A tryptophan stands out at this site on the S24 family peptidase from Oxalobacter vibrioformis. Set in a strand, with phenylalanines and a lysine nearby, it has a broad ring for packing and an NH group for hydrogen bonding. Facing it is a nanobody.

The target sequence: MNRNSSFLFRVAGDSMEGVGIFDGDVIVVDKSIEPRHNMIVVAVIDGGFTVKRLFKKEKIVRLIPENPKYDPIDFHEGQEMQVWGVVTSCIRKLF

The starting nanobody: QVQLQESGGGLVQAGGSLRLSCAASGNILGLNILGWYRQAPGKEREFVAAIPSDGETNYADSVKGRFTISRDNAKNTVYLQMNSLKPEDTAVYYCASINAGYWGQGTQVTVSS

Structure prediction before any mutation:
């Protein structure tokens, strides 16, 4: 973990349960890592900060939840999305 | 734990300015990403601005160029300078620890036409 570029986020909600990231977990997010296709990222969108899987192939960028009850987030012309950082670890308090 | 206390809300005419303050205290990890959300009557709470401890700010599109977020790390205080206010900016403004998920009580901002 890179202390100067890493931040801790408390996960809210269940959109990433399919990859074992649950409500209340703490994720480690590294801002220094270049985001690539299929990484789990924290992104900043109109609704604020969100945790999703990044789909990034050719000209297509999507944010994909890892829970089938939610839909992917597609980006339209004029809509801003910034990958804020890449999720490197998930920490769960067991007691 | 993080405690957040907003101040500086009030009534202002369209085109005017207002500065919100938020005194933050508590666990230092919960103070890493501070920011503001707002909630207008009948609408869902929406993101306004964020300022991480490294100072790289983020803004909602609707406020870019008009609002400026800043922080004073020595005082653990976050500010939202709101310029060129519009009636649609009328809302309760909440200070937040974004990464830790804590919220303040809110301060009302009302922009009259």
């Amino acid at each position: 973990m890179n202390r100067n570029s890493s931040f801790l986020f408390r996960v809210a909600g269940d959109s990433m349960e399919g990859v074992g990231i649950f409500d209340g977990d703490v994720i480690v997010v590294d801002k220094s890592i270049e985001p690539r296709h299929n990484m789990i990222v924290v992104a900043v969108i109109d609704g604020g900060f969100t945790v999703k899987r990044l789909f990034k192939k050719e000209k297509i960028v999507r944010l994909i939840p890892e829970n089938p009850k939610y839909d992917p987030i597609d980006f339209h012309e004029g809509q801003e999305m910034q990958v804020w950082g890449v999720v490197t670890s998930c920490i769960r308090k067991l007691f | 734990q993080v405690q957040l206390q907003e101040s500086g809300g009030g009534l202002v005419q369209a085109g005017g300015s207002l500065r919100l303050s938020c005194a933050a205290s508590g666990n230092i990890l919960g103070l890493n990403i501070l920011g503001w959300y707002r909630q207008a009557p009948g609408k869902e709470r929406e993101f306004v601005a964020a300022i991480p401890s490294d100072g790289e700010t983020n803004y909602a599109d609707s406020v870019k160029g008009r609002f400026t977020i800043s922080r004073d790390n020595a005082k653990n205080t976050v500010y939202l300078q709101m310029n060129s206010l519009k009636p649609e900016d009328t809302a309760v403004y909440y200070c937040a620890s974004i990464n830790a998920g804590y919220w303040g009580q809110g301060t009302q901002v009302t922009v009259s036409s």

Every structure and every shift in binding here is computed, not measured. Residues are numbered sequentially along each chain, not by an antibody scheme.

At the start, the nanobody's three binding loops, CDR1 to CDR3, and part of its framework lie across that tryptophan, Trp84, and the target's Phe7, Phe9 and Phe49. Each trial swaps one or two binder residues in the working design, the best sequence so far.

Would you rate Pro52→Arg with Glu56→Tyr as positive, negative or null for predicted affinity?

Result: Negative, most likely. In CDR2, Pro52 rests against the target's Phe7 and Trp84, while Glu56 forms a salt bridge to target Lys31. The variant has no reliable pose, but removing an acid and adding a positive charge near a lysine is plausibly unfavorable.

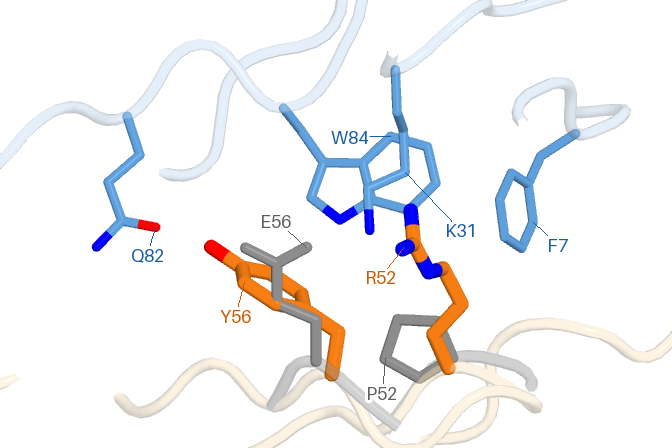
Pro52→Arg and Glu56→Tyr laid onto the earlier pose, with old side chains gray, new ones orange, and target Phe7, Lys31, Gln82 and Trp84 blue. Only one of the repeated predictions is pictured each time, with dashes for its possible hydrogen bonds; the description keeps to bonds found in a majority of the models.

Does Pro52→Ala with Ile98→Phe enhance binding?

Result: No, it is predicted to reduce binding. Alanine offers less surface than proline to the target's Phe7 and Trp84, and phenylalanine may crowd the spot where CDR3's Ile98 meets target Phe49. With the variant's placement uncertain, either could be responsible.

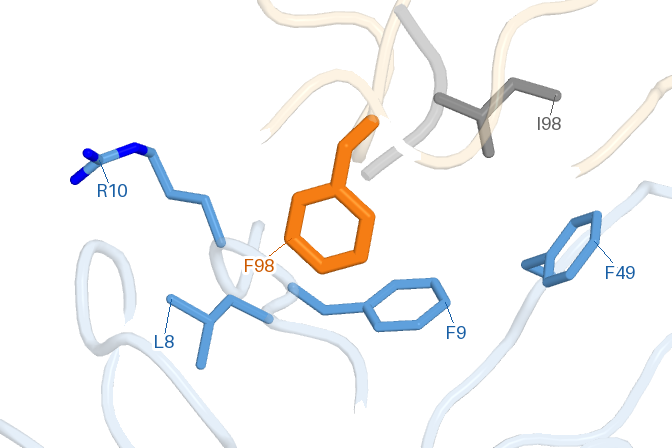
Ile98→Phe laid onto the earlier pose, beside target Leu8, Phe9, Arg10 and Phe49.

Is the variant with Asn32→Leu and Asn99→Leu predicted to bind more strongly?

Result: No, it appears to bind more weakly. CDR1's Asn32 only grazes target Phe7, but CDR3's Asn99 hydrogen-bonds to the backbone of target Leu8, leans on Phe9 and pairs backbone to backbone with Arg10. Leucine cannot make a side-chain hydrogen bond, a possible cost, though no dependable structure confirms it.

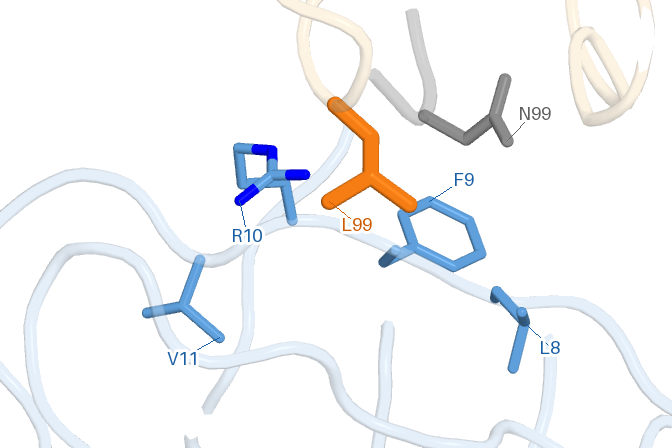
Asn99→Leu laid onto the earlier pose, beside target Leu8, Phe9, Arg10 and Val11.

How does Ile98→Val with Asn99→Asp stack up against the working design?

Result: Behind it in predicted binding. The new contacts are uncertain. Valine has less reach toward target Phe49, and aspartate lacks the amide that lets asparagine donate a hydrogen bond, which may matter at the backbone of target Leu8.

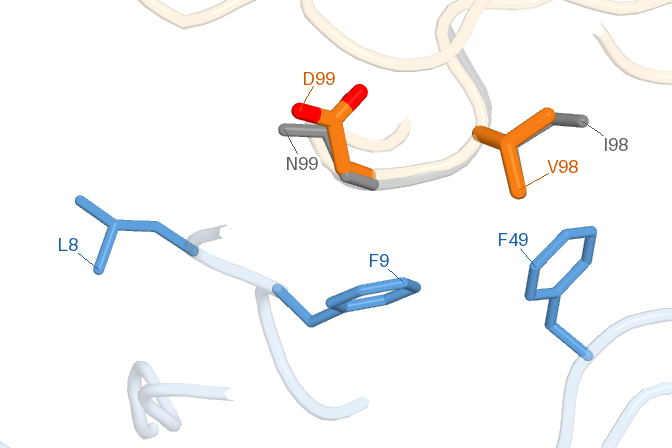
Ile98→Val and Asn99→Asp laid onto the earlier pose, beside target Leu8, Phe9 and Phe49.

Is Leu31→Asn with Asn58→Tyr positive, negative or null for predicted affinity?

Result: Positive, most likely, and both swaps join the working design. In CDR1, Leu31 had no lasting contact, whereas Asn31 hydrogen-bonds to the backbone of target Arg3 and Ser6 and sits against Phe7. In CDR2, Asn58 touched target Val44 and hydrogen-bonded to Gln82. The larger tyrosine spans the target's Val44, Phe49, Gln82 and Trp84, and hydrogen-bonds to the tryptophan.

Elsewhere, binder Ile33 reaches target Phe49, binder Phe47 meets target Gly47, and binder Asp61 gains a backbone hydrogen bond with target Asp46. Both new side chains look suited to their surroundings, so neither gets sole credit.

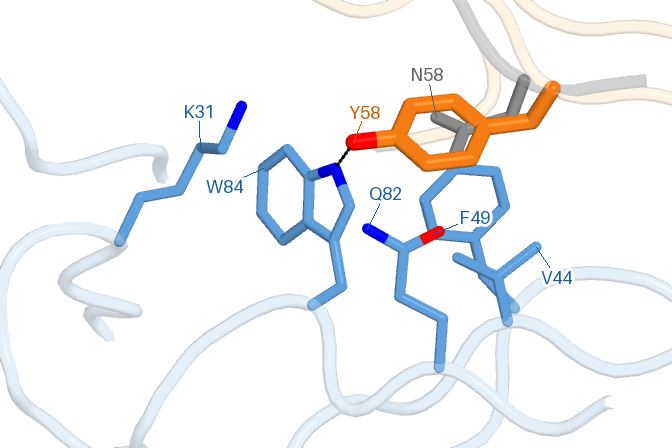
Asn58→Tyr among target Lys31, Val44, Phe49, Gln82 and Trp84.

Does Tyr58→Ala enhance binding?

Result: No, it sharply reduces predicted binding. No trustworthy pose emerges, but this lone swap shows that the prediction depends on the tyrosine. A methyl group presumably cannot cover the target patch around Val44 and Trp84, and it offers no hydrogen bond.

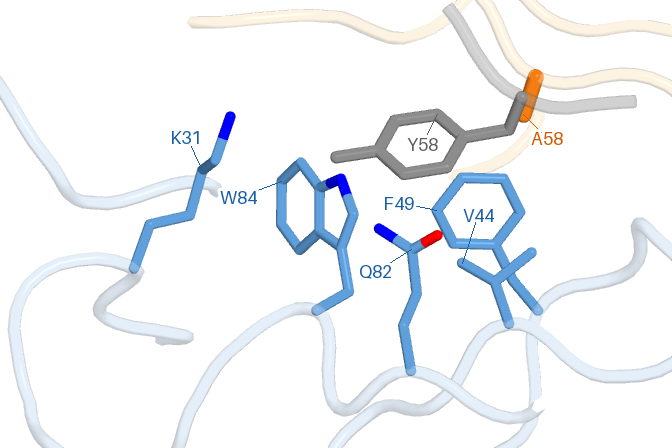
Tyr58→Ala with target Lys31, Val44, Phe49, Gln82 and Trp84.

Is the variant with Leu29→Gly and Tyr58→Ala predicted to bind more strongly?

Result: No, it appears to bind far more weakly. CDR1's Leu29 has no consistent contact in the working design, and the variant cannot be placed with confidence. Losing the tyrosine could explain the drop alone, leaving glycine's effect unknown.

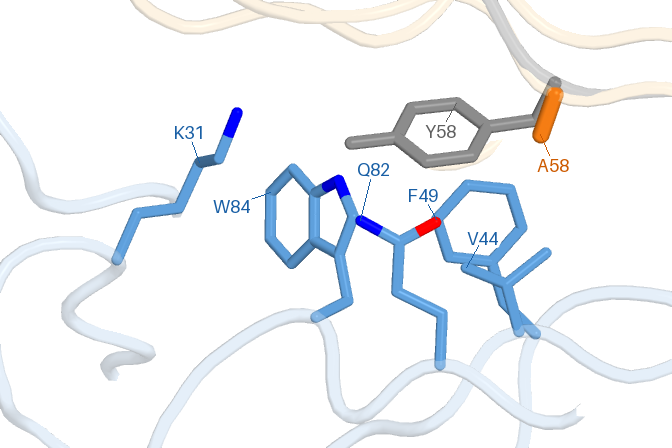
Tyr58→Ala laid onto the earlier pose, near target Val44, Phe49, Gln82 and Trp84.

How does Gly30→Val compare with the working design?

Result: Ahead of it in predicted binding, so Val30 stays. Neither residue keeps in contact with the target, so direct contacts do not explain the gain. Neighboring binder Leu29 does regain the contact with target Leu8 that it had at the start. Perhaps valine, being less flexible than glycine, steadies CDR1.

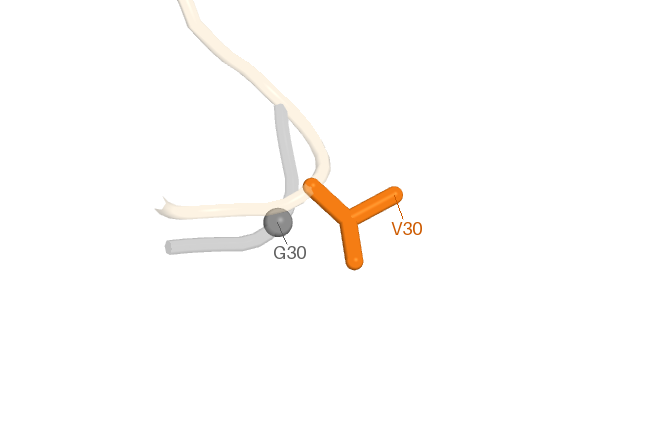
Gly30→Val, with no target residue close enough to be drawn.

Would you call Ile33→Leu with Asp54→Glu positive, negative or null for predicted affinity?

Result: Strongly negative, most likely. In CDR1, leucine keeps isoleucine's contacts with target Phe9, Phe49 and Trp84 but loses Phe7. In CDR2, Asp54's salt bridge to target Lys31 fades to a glancing touch. Binder Pro52 also leaves target Trp84, although binder Phe47 gains target Phe49. Both swaps preserve chemical character, suggesting that shape or reach matters at one or both positions.

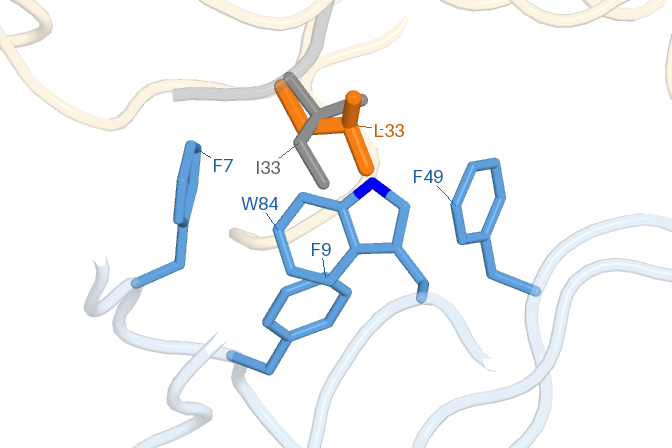
Ile33→Leu among target Phe7, Phe9, Phe49 and Trp84.

With Val30 in place, does Tyr58→Ala enhance binding?

Result: No, computed binding falls steeply. Here the tyrosine lies against target Val44 and Trp84, hydrogen-bonding to the latter, while alanine merely brushes Val44. Binder Phe47 also loses target Gly47, so the ring may help seat the nearby framework.

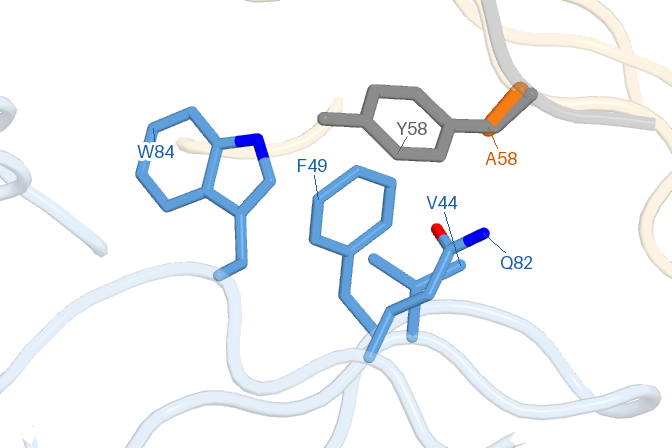
Tyr58→Ala beside target Val44, Phe49, Gln82 and Trp84.

Is the Glu56→Tyr variant predicted to bind more strongly?

Result: No, it appears to bind more weakly. The salt bridge to target Lys31 gives way to faint contact with target Gln82. Charge seems more useful here than aromatic surface.

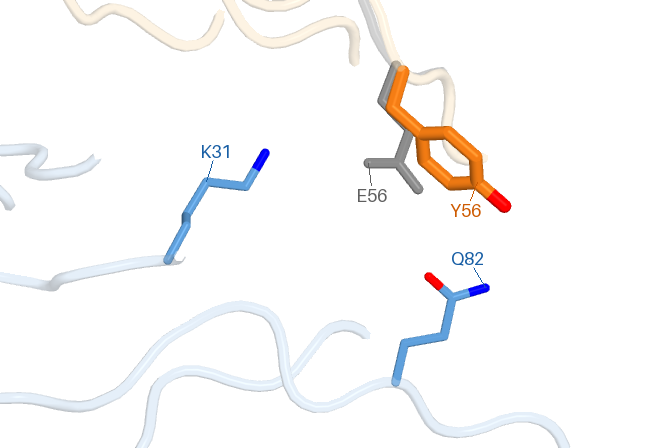
Glu56→Tyr beside target Lys31 and Gln82.

How does Pro52→Asn with Tyr58→Arg stack up against the working design?

Result: Far behind it in predicted binding. Both original rings press against target Trp84, and their flexible, polar replacements may fit it poorly. The variant has no convincing pose, and the two effects cannot be separated.

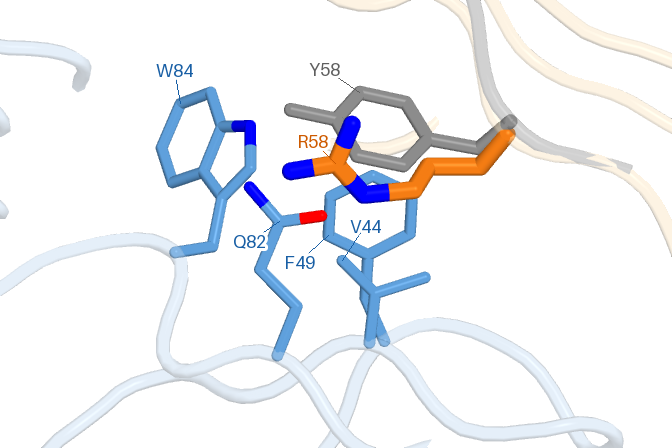
Tyr58→Arg laid onto the earlier pose, near target Val44, Phe49, Gln82 and Trp84.

Is Ile98→Ala with Asn99→Phe positive, negative or null for predicted affinity?

Result: Very negative, most likely. The new arrangement is unresolved. Alanine probably gives up packing against target Phe49, while phenylalanine puts bulk where an amide bonded to the backbone of target Leu8.

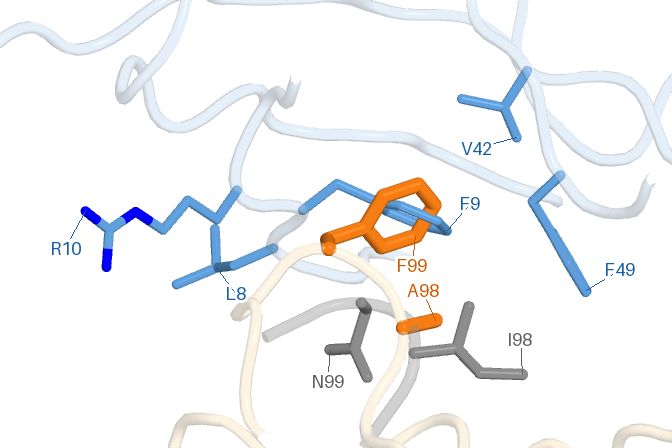
Ile98→Ala and Asn99→Phe laid onto the earlier pose, near target Leu8, Phe9, Arg10, Val42 and Phe49.

Does Asn32→Leu with Tyr58→Ala enhance binding?

Result: No, it is expected to reduce binding greatly. Asn32 has only its light touch on target Phe7 to lose, whereas removing the tyrosine from target Val44 and Trp84 is costly even alone. No firm pose shows what leucine contributes.

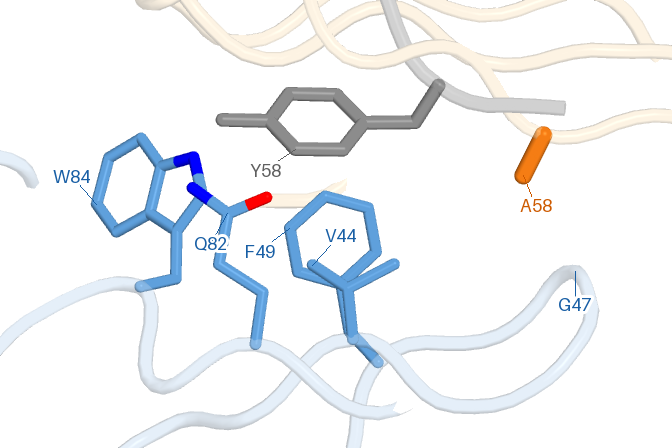
Tyr58→Ala with target Val44, Gly47, Phe49, Gln82 and Trp84.

Is the variant with Pro52→Arg alone predicted to bind more strongly?

Result: No, it appears to bind much more weakly. Compact proline fits against target Phe7 and Trp84. Arginine may be too long for that space or be repelled by target Lys31, but the pose is too uncertain to tell.

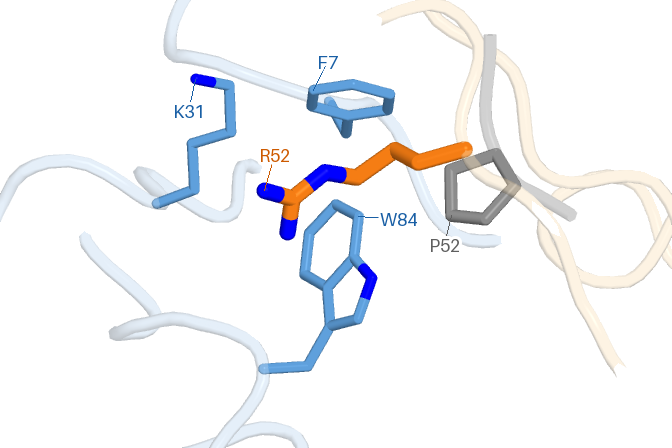
Pro52→Arg beside target Phe7, Lys31 and Trp84.

How does Pro52→Asp with Glu56→Asp fare against the working design?

Result: Ahead of it in predicted binding, and both swaps are kept. Asp52 trades proline's packing for a salt bridge to target Lys31 and a hydrogen bond to target Trp84. Asp56 retains glutamate's salt bridge, so the binder's Asp52, Asp54 and Asp56 now gather around the lysine. The new polar contacts plausibly explain the gain, though shortening residue 56 may contribute.

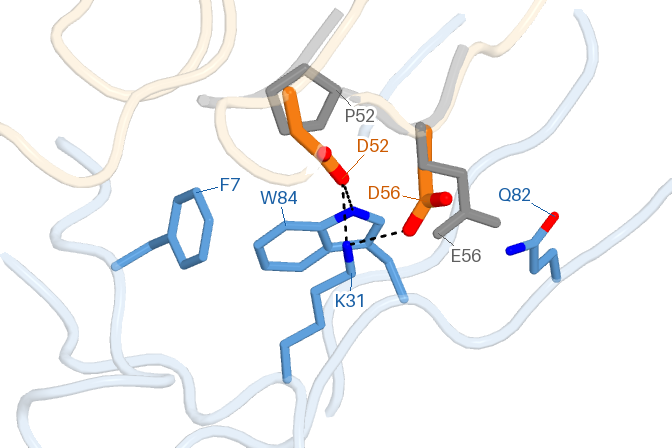
Pro52→Asp and Glu56→Asp with target Phe7, Lys31, Gln82 and Trp84.

Would you rate Asp56→Tyr as positive, negative or null for predicted affinity?

Result: Negative, most likely. The salt bridge to target Lys31 disappears, and tyrosine finds no stable partner. Even with other acids nearby, this one seems to earn its place.

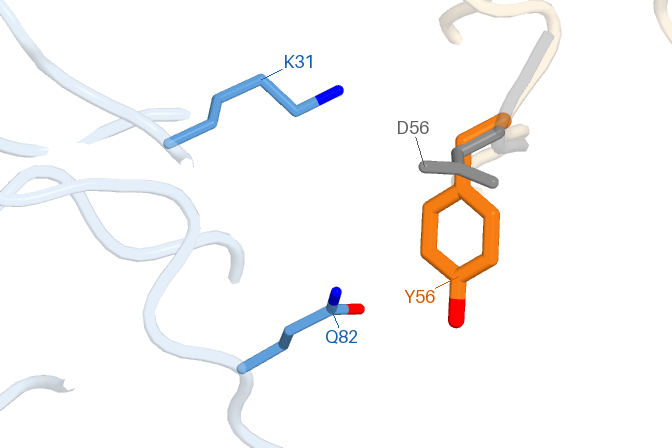
Asp56→Tyr beside target Lys31 and Gln82.

Does Asp52→Arg with Ser53→Gln enhance binding?

Result: No, modelled binding drops sharply. CDR2's Ser53 only skims target Phe7, while Asp52 engages target Lys31 and Trp84. Charge reversal is the likelier culprit, given arginine's earlier showing here, but the pose is unreliable and glutamine may share the blame.

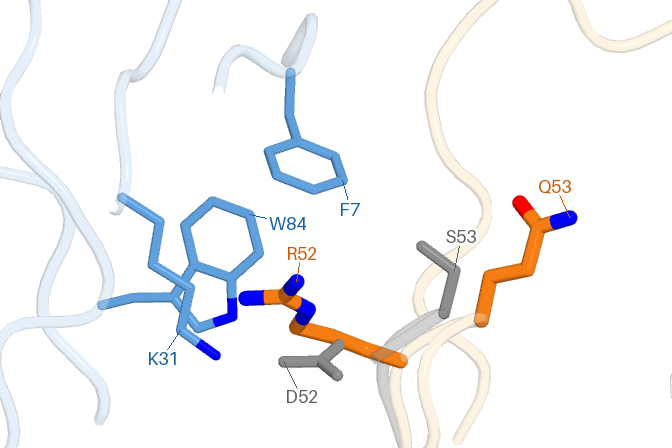
Asp52→Arg and Ser53→Gln beside target Phe7, Lys31 and Trp84.

The best design overall carries Gly30→Val, Leu31→Asn, Pro52→Asp, Glu56→Asp and Asn58→Tyr. It is predicted to bind far better than the start, with moderate confidence in its modelled interface.

Its sequence: QVQLQESGGGLVQAGGSLRLSCAASGNILVNNILGWYRQAPGKEREFVAAIDSDGDTYYADSVKGRFTISRDNAKNTVYLQMNSLKPEDTAVYYCASINAGYWGQGTQVTVSS

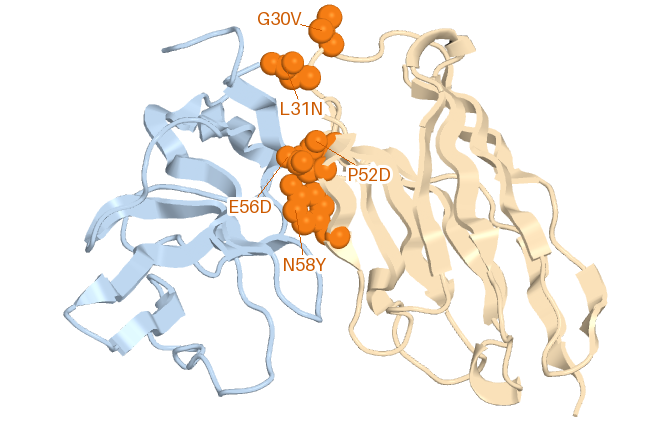
The whole final complex, with the target pale blue, the binder pale orange, and side chains that differ from the start as orange spheres.

So what does this target want? The predictions favor tyrosine at binder position 58, covering the target's Val44 and Trp84 and hydrogen-bonding to the tryptophan. They favor short acids at binder positions 52, 54 and 56 around target Lys31. The preferred design also has isoleucines at 33 and 98 against the target's aromatic rings, and asparagines at 31 and 99 bonding to its N-terminal backbone, although these four positions, like 54, were changed only in paired swaps. Valine is favored over glycine at binder position 30, perhaps for loop shape.

In the binder, the predictions argue against alanine at 58, arginine at 52 and tyrosine at 56. They also suggest caution with replacing Ile98 or Asn99, and even with a pair as mild-looking as Ile33→Leu and Asp54→Glu.